A histidine sat amid the largely nonpolar helical face of the target, an ESX-1 secretion-associated protein from Nocardia, offering a ring that could both take part in packing and form hydrogen bonds.

Target sequence: MVAFDPDKLRALATDARTHSDAIGKLKPIGEHNRDAALGAMPFSAFAKDVHDVLQAMDRVVVLHQGRLTQFATLTDNAATTVDAMEDANVAAFKGIK

The starting design was an 83-residue minibinder with two helices: MEELKKLLKTLEGAVESAKELKEIFKKAYDKVLDEFKEAAGGKMDDKVEEIRKEFKEDVDNDFDYIAKVLEKLIKKLKKILKS

Computed backbone of the complex, before any changes:
Amino acid sequence: MVAFDPDKLRALATDARTHSDAIGKLKPIGEHNRDAALGAMPFSAFAKDVHDVLQAMDRVVVLHQGRLTQFATLTDNAATTVDAMEDANVAAFKGIK
Amino acid sequence: MEELKKLLKTLEGAVESAKELKEIFKKAYDKVLDEFKEAAGGKMDDKVEEIRKEFKEDVDNDFDYIAKVLEKLIKKLKKILKS
């Protein structure tokens, strides 16, 4: 049987959210030059390919940020469940005579 | 001309950012999975290592693919600038 430490699970969830938040505050890749550079290109197919790959990179970043955030949510829920089980176990033990 | 050279610099910077983000996410996964092992009292070590491998391979695959596409576009743009 696996016994989880709820305080460590909560610390884990906080760290996962901190990493996700820190990554979310990074400047979008190529932000400074994206619009100006794309506006200068007369070749709509090449410009579209550039735009599409930079958007794909943004989406991949969001995907992995989301994985960290979901991990944080699941571990918070697990910590709450462990606390509730411990409270129920204590109450059951006290009920034994 | 100058706009295309700015675009080249932007694409080259994006390759470097993809490499940096790859390492940032791998380190973040390592940290949270190490903390999960500790929270589980060491009783899920094999499962955690399986998850670690999967998550880090996903990061590698995602950012390596993006870098590969960017490098192709860089190659095309360098050819245009030399003509």

Binder residues F25, Y29, V59 and D62 surrounded that histidine, target H64. The interface extended toward target F4, L12 and F71 at one end and target F46 and V50 at the other. All structures and effects on binding here were computed, not measured, with each outcome reflecting how a structure prediction model rated the interface.

## Design 1: D58E

Binder D58, on helix 2, formed a salt bridge with target R67. Substituting glutamate left predicted binding essentially unchanged. E58 kept the bridge, suggesting that the flexible arginine could accommodate either length of acid. The starting sequence remained the working design.

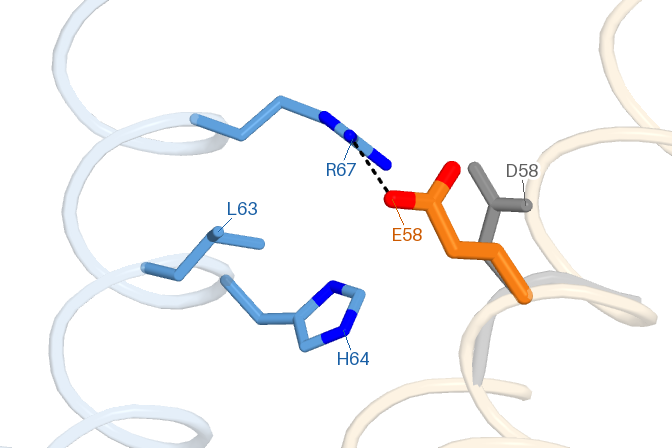
D58E, with the old side chain in gray, the new in orange, and target L63, H64 and R67 in blue. The close-ups each come from a single predicted structure, whose polar contacts are dashed; the discussion ignores those that don't recur across predictions.

## Design 2: L7V and E35Y

On binder helix 1, L7 touched target A37, while E35 lay against target L12 and the like-charged D15. Predicted affinity decreased with the pair, which was dropped. V7 touched A37 and M41, Y35 shifted to target F4, and binder A39 lost its backbone hydrogen bond to target D5. This rearrangement may have outweighed any relief of charge repulsion.

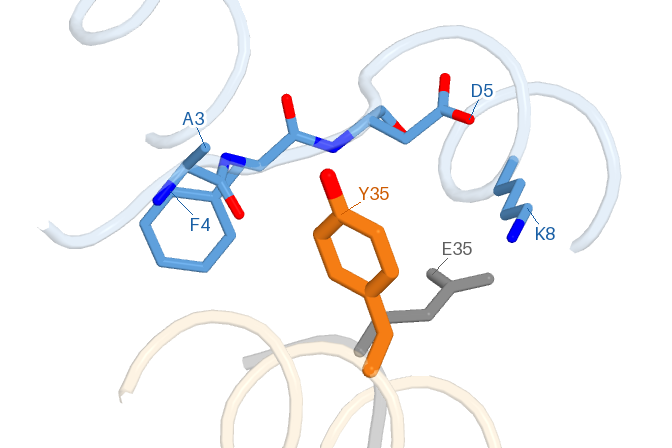
E35Y near target F4, D5 and K8, with the old binder overlaid on the new pose.

## Design 3: E38R and L73G

Binder E38 made a salt bridge to target K8, and L73 rested against target F46, D49 and V50. The substitutions brought a predicted loss and were discarded. The model could not place the binder reliably. Either change could have contributed: arginine would face another positive charge, while glycine removes a packing side chain and tends to destabilize helices.

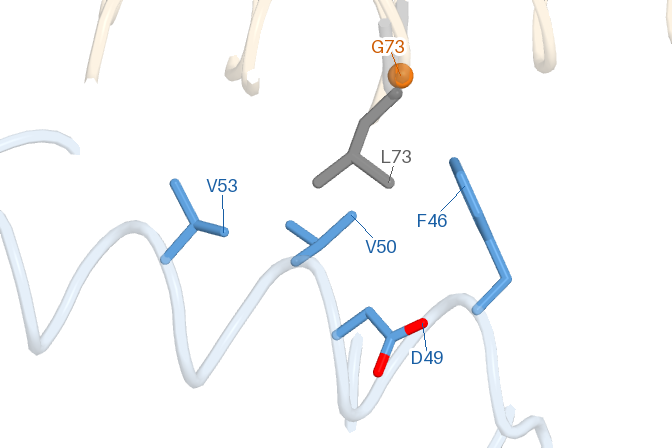
L73G beside target F46, D49, V50 and V53.

## Design 4: L7A and V59D

Binder L7 contacted target A37, and V59 lay against target H64. This design was far inferior by the score and was set aside. No dependable bound arrangement emerged. Alanine offers less nonpolar surface and aspartate is costly to bury, but their effects could not be separated.

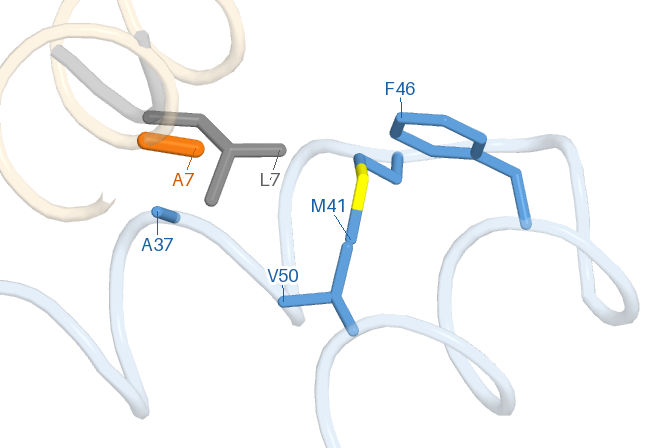
L7A overlaid on the earlier pose, near target A37, M41, F46 and V50.

## Design 5: L33K and K76W

Binder L33 only grazed target F71, as K76 did target F46. Predicted binding was reduced, so neither substitution was kept. W76 settled against F46, while K33 found no consistent partner. Elsewhere, binder I51 reached F71, but the losses included the hydrogen bond from binder Y29 to target H64. Added peripheral packing perhaps failed to offset a disturbed center.

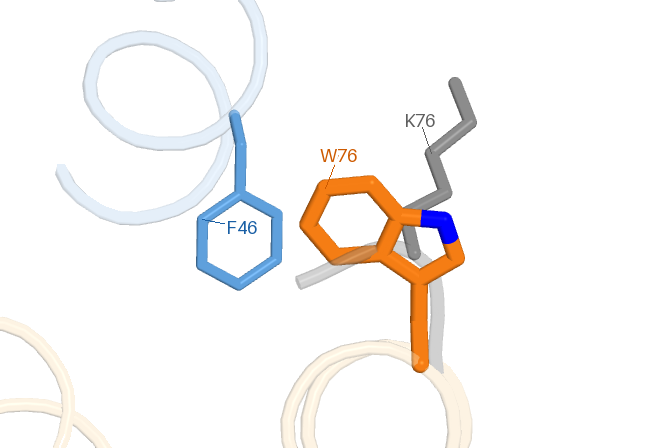
K76W beside target F46.

## Design 6: Y29R

Y29, on binder helix 1, hydrogen-bonded to target H64 and leaned on R67 and L68. Arginine here caused a large predicted loss, and tyrosine stayed. The binder's placement became uncertain. Arginine probably could not reproduce the ring's packing, and it would bring a positive charge close to R67.

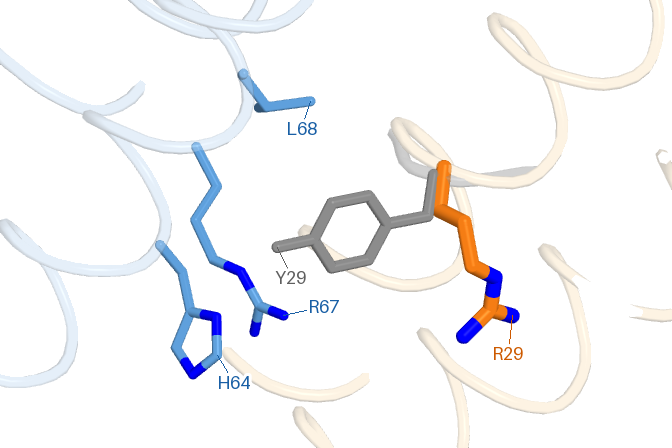
Y29R with target H64, R67 and L68.

## Design 7: F36L

F36, late in binder helix 1, sat among target F4, L12 and F71. With leucine, predicted affinity increased. L36 retained L12 and F71 but no longer reached F4, so added contacts did not explain the gain. A smaller, nonaromatic side chain may simply have fitted more comfortably. F36L entered the working design.

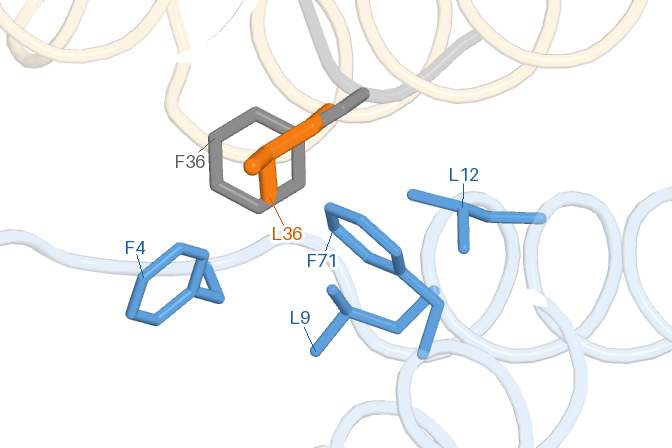
F36L among target F4, L9, L12 and F71.

## Design 8: L36Y

Tyrosine replaced the binder's new L36, which touched target L12 and F71. The result was expected to be a weaker binder, and leucine was retained. Y36 regained target F4, while binder M44 lost target V2. Both aromatic residues had now fared worse than leucine, consistent with a ring crowding this corner.

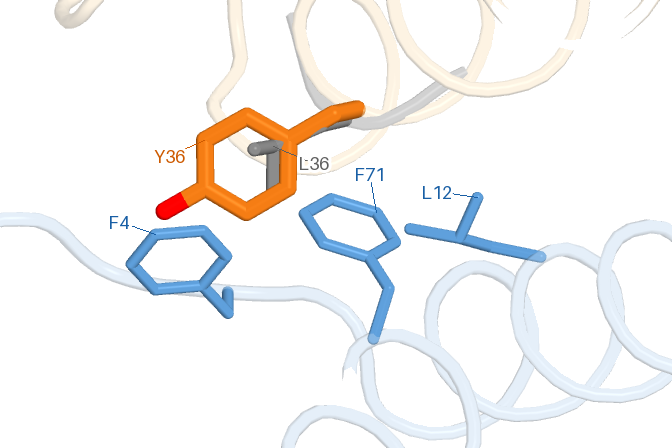
L36Y among target F4, L12 and F71.

## Design 9: L33V and E38K

In the working design, binder L33 rested on target F71 and E38 just brushed target K8. Predicted affinity decreased sharply, and the pair was dropped. The modelled complex was too uncertain to reveal contacts. Lysine may have been repelled by K8, and valine is both shorter than leucine and less suited to a helix.

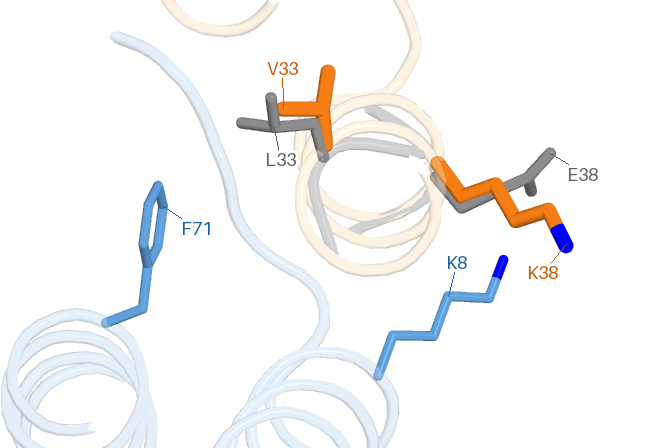
L33V and E38K overlaid on the earlier pose, with target K8 and F71.

## Design 10: L73Y

L73, on binder helix 2, met target F46, D49 and V50. Tyrosine made no appreciable difference to predicted binding and was not adopted. Y73 kept those neighbors and added a hydrogen bond to D49. Such a bond may earn little when it merely replaces bonds to water.

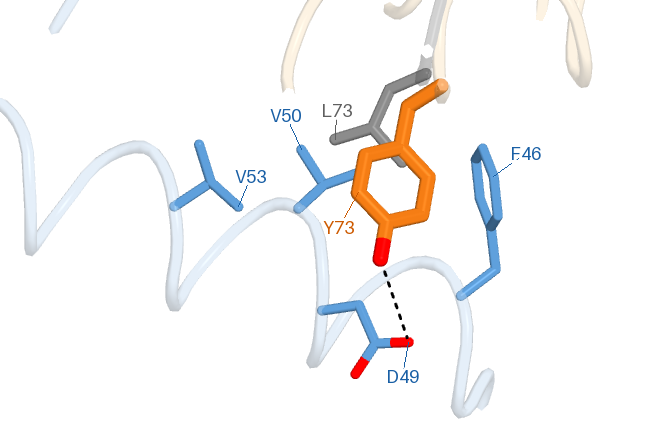
L73Y beside target F46, D49, V50 and V53.

## Design 11: M44E and L70V

Binder M44 covered V2 and F4 in the target's N-terminal loop, and binder L70 touched target V53. The design was inferior by the score and went no further. V70 still reached V53, but E44 had no stable contact. A charge facing a nonpolar loop was a plausible cause, although the valine could also have contributed.

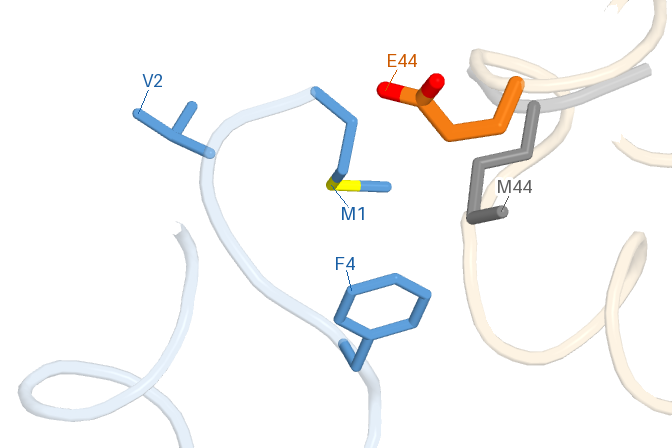
M44E near target M1, V2 and F4.

## Design 12: Y29R with L36 present

Arginine again replaced binder Y29, which hydrogen-bonded to target H64 and lay against H64, R67 and L68. Predicted binding was greatly reduced, and Y29 was kept. Once more the model found no trustworthy placement, supporting the inference that arginine suited this spot poorly in either background.

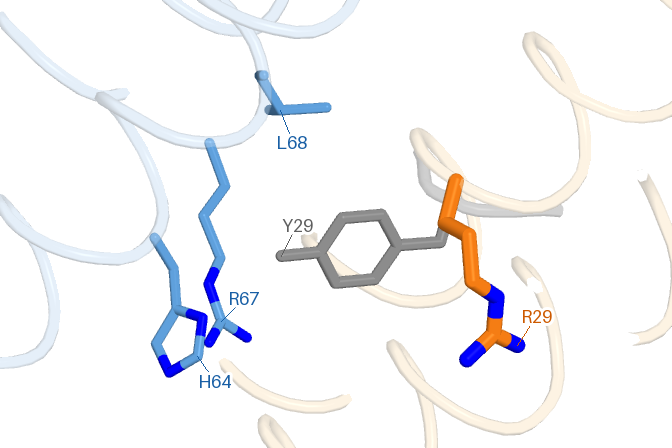
Y29R beside target H64, R67 and L68.

## Design 13: I66W

I66, on binder helix 2, contacted target M57 and V60. With tryptophan, predicted affinity stayed about level, and the working design stood. W66 lay across target V53, A56 and M57, while binder S17 and L73 lost touch with target I29 and D49, respectively. The larger ring apparently traded contacts without net benefit.

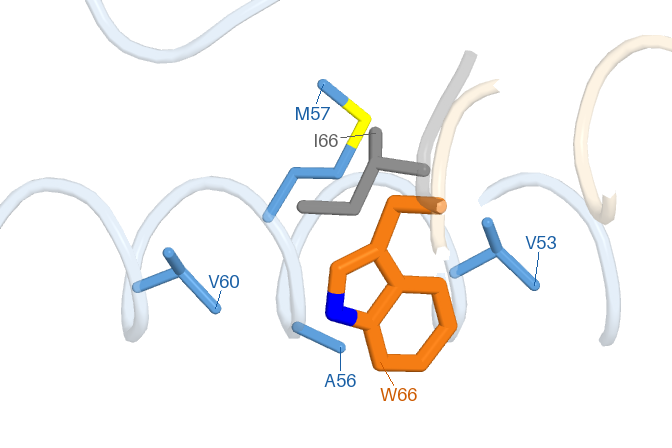
I66W with target V53, A56, M57 and V60.

## Design 14: A39I

A39, near the end of binder helix 1, touched target K8 and L9 and shared a backbone hydrogen bond with target D5. Isoleucine produced a predicted gain and was carried forward. I39 reached target F4 and L12 as well as K8 and L9. The D5 bond disappeared, as did a salt bridge between binder K31 and target D15, among other contacts. Filling this nonpolar recess probably outweighed those losses.

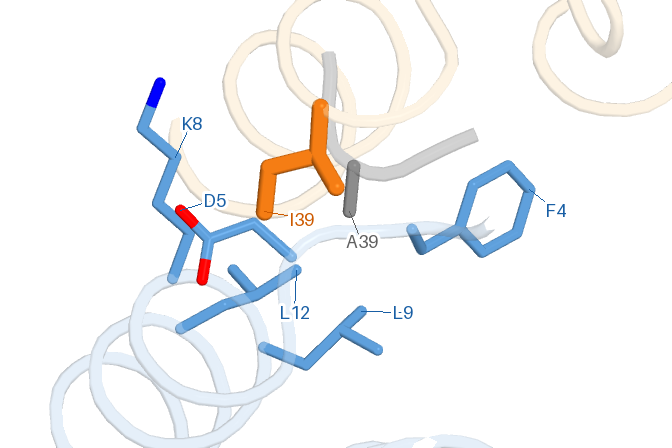
A39I among target F4, D5, K8, L9 and L12.

## Design 15: A18L and I39T

Binder A18 touched target M57, and I39 nestled among target F4, K8, L9 and L12. This design was expected to be a much weaker binder and was discarded. L18 still met M57, but T39 held only L9. The smaller, more polar threonine likely underfilled the recess, though added bulk at position 18 might also have disturbed packing.

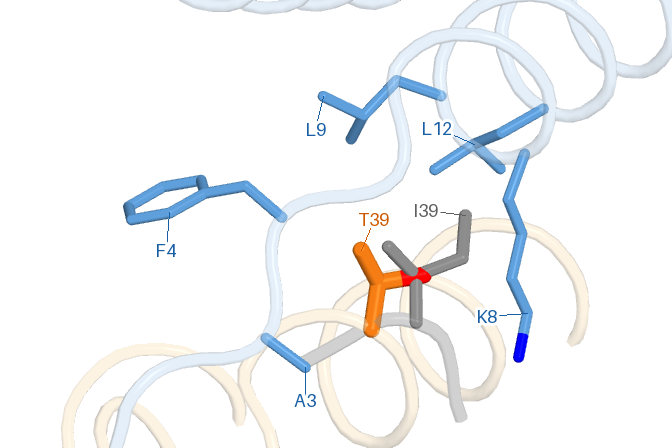
I39T near target F4, K8, L9 and L12.

## Design 16: I24A and F55W

Binder I24 lay against target I23, and F55 against target R67. Together, the substitutions improved predicted binding, and both joined the working design. A24 still touched I23, while W55 spanned R67 and F71. Binder L21, Y29 and V32 gained packing, although A18 lost target M57. The broader indole ring offered a plausible explanation, but neither substitution was tested alone.

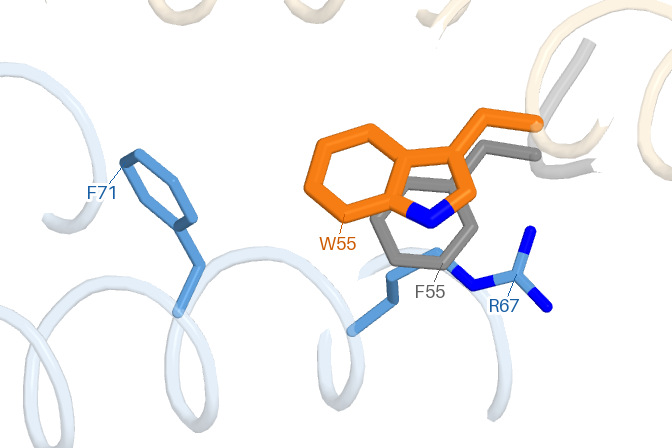
F55W beside target R67 and F71.

## What the predictions favored

The best design carried I24A, F36L, A39I and F55W, and was far superior to the start by the score, with a confidently predicted interface.

Final sequence: MEELKKLLKTLEGAVESAKELKEAFKKAYDKVLDELKEIAGGKMDDKVEEIRKEWKEDVDNDFDYIAKVLEKLIKKLKKILKS

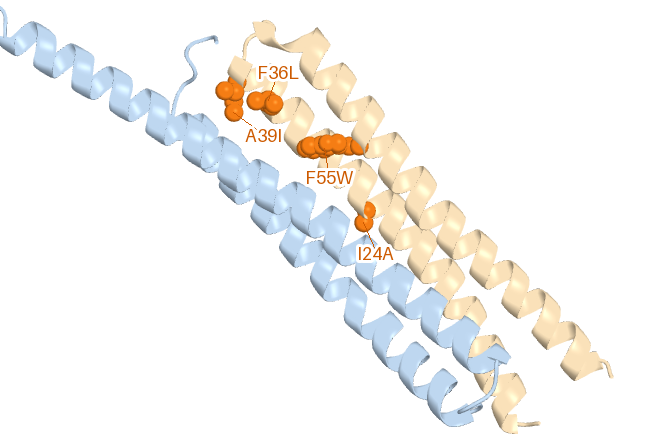
The final complex, with the target in pale blue, the binder in pale orange, and the substituted side chains as orange spheres.

At the center, the predictions favored keeping binder Y29, with its ring against target H64, R67 and L68 and its hydrogen bond to H64. Binder F25, V59 and D62 completed that cluster, although F25 and D62 were never varied. Around target F4, L12 and F71, they favored aliphatic side chains of fitting size: leucine over an aromatic at binder position 36, and isoleucine over alanine at 39. Tryptophan at 55 was favored in combination with alanine at 24.

Other binder positions were more permissive, accepting either acid at 58, tryptophan at 66 and tyrosine at 73 without predicted gain. The clearest thing to avoid was arginine at 29. Paired substitutions argued more tentatively against a positive charge at 38, acids at 44 or 59, and smaller side chains in place of L7, I39 or L73. Overall, the predictions favored well-fitted nonpolar packing around an undisturbed histidine site.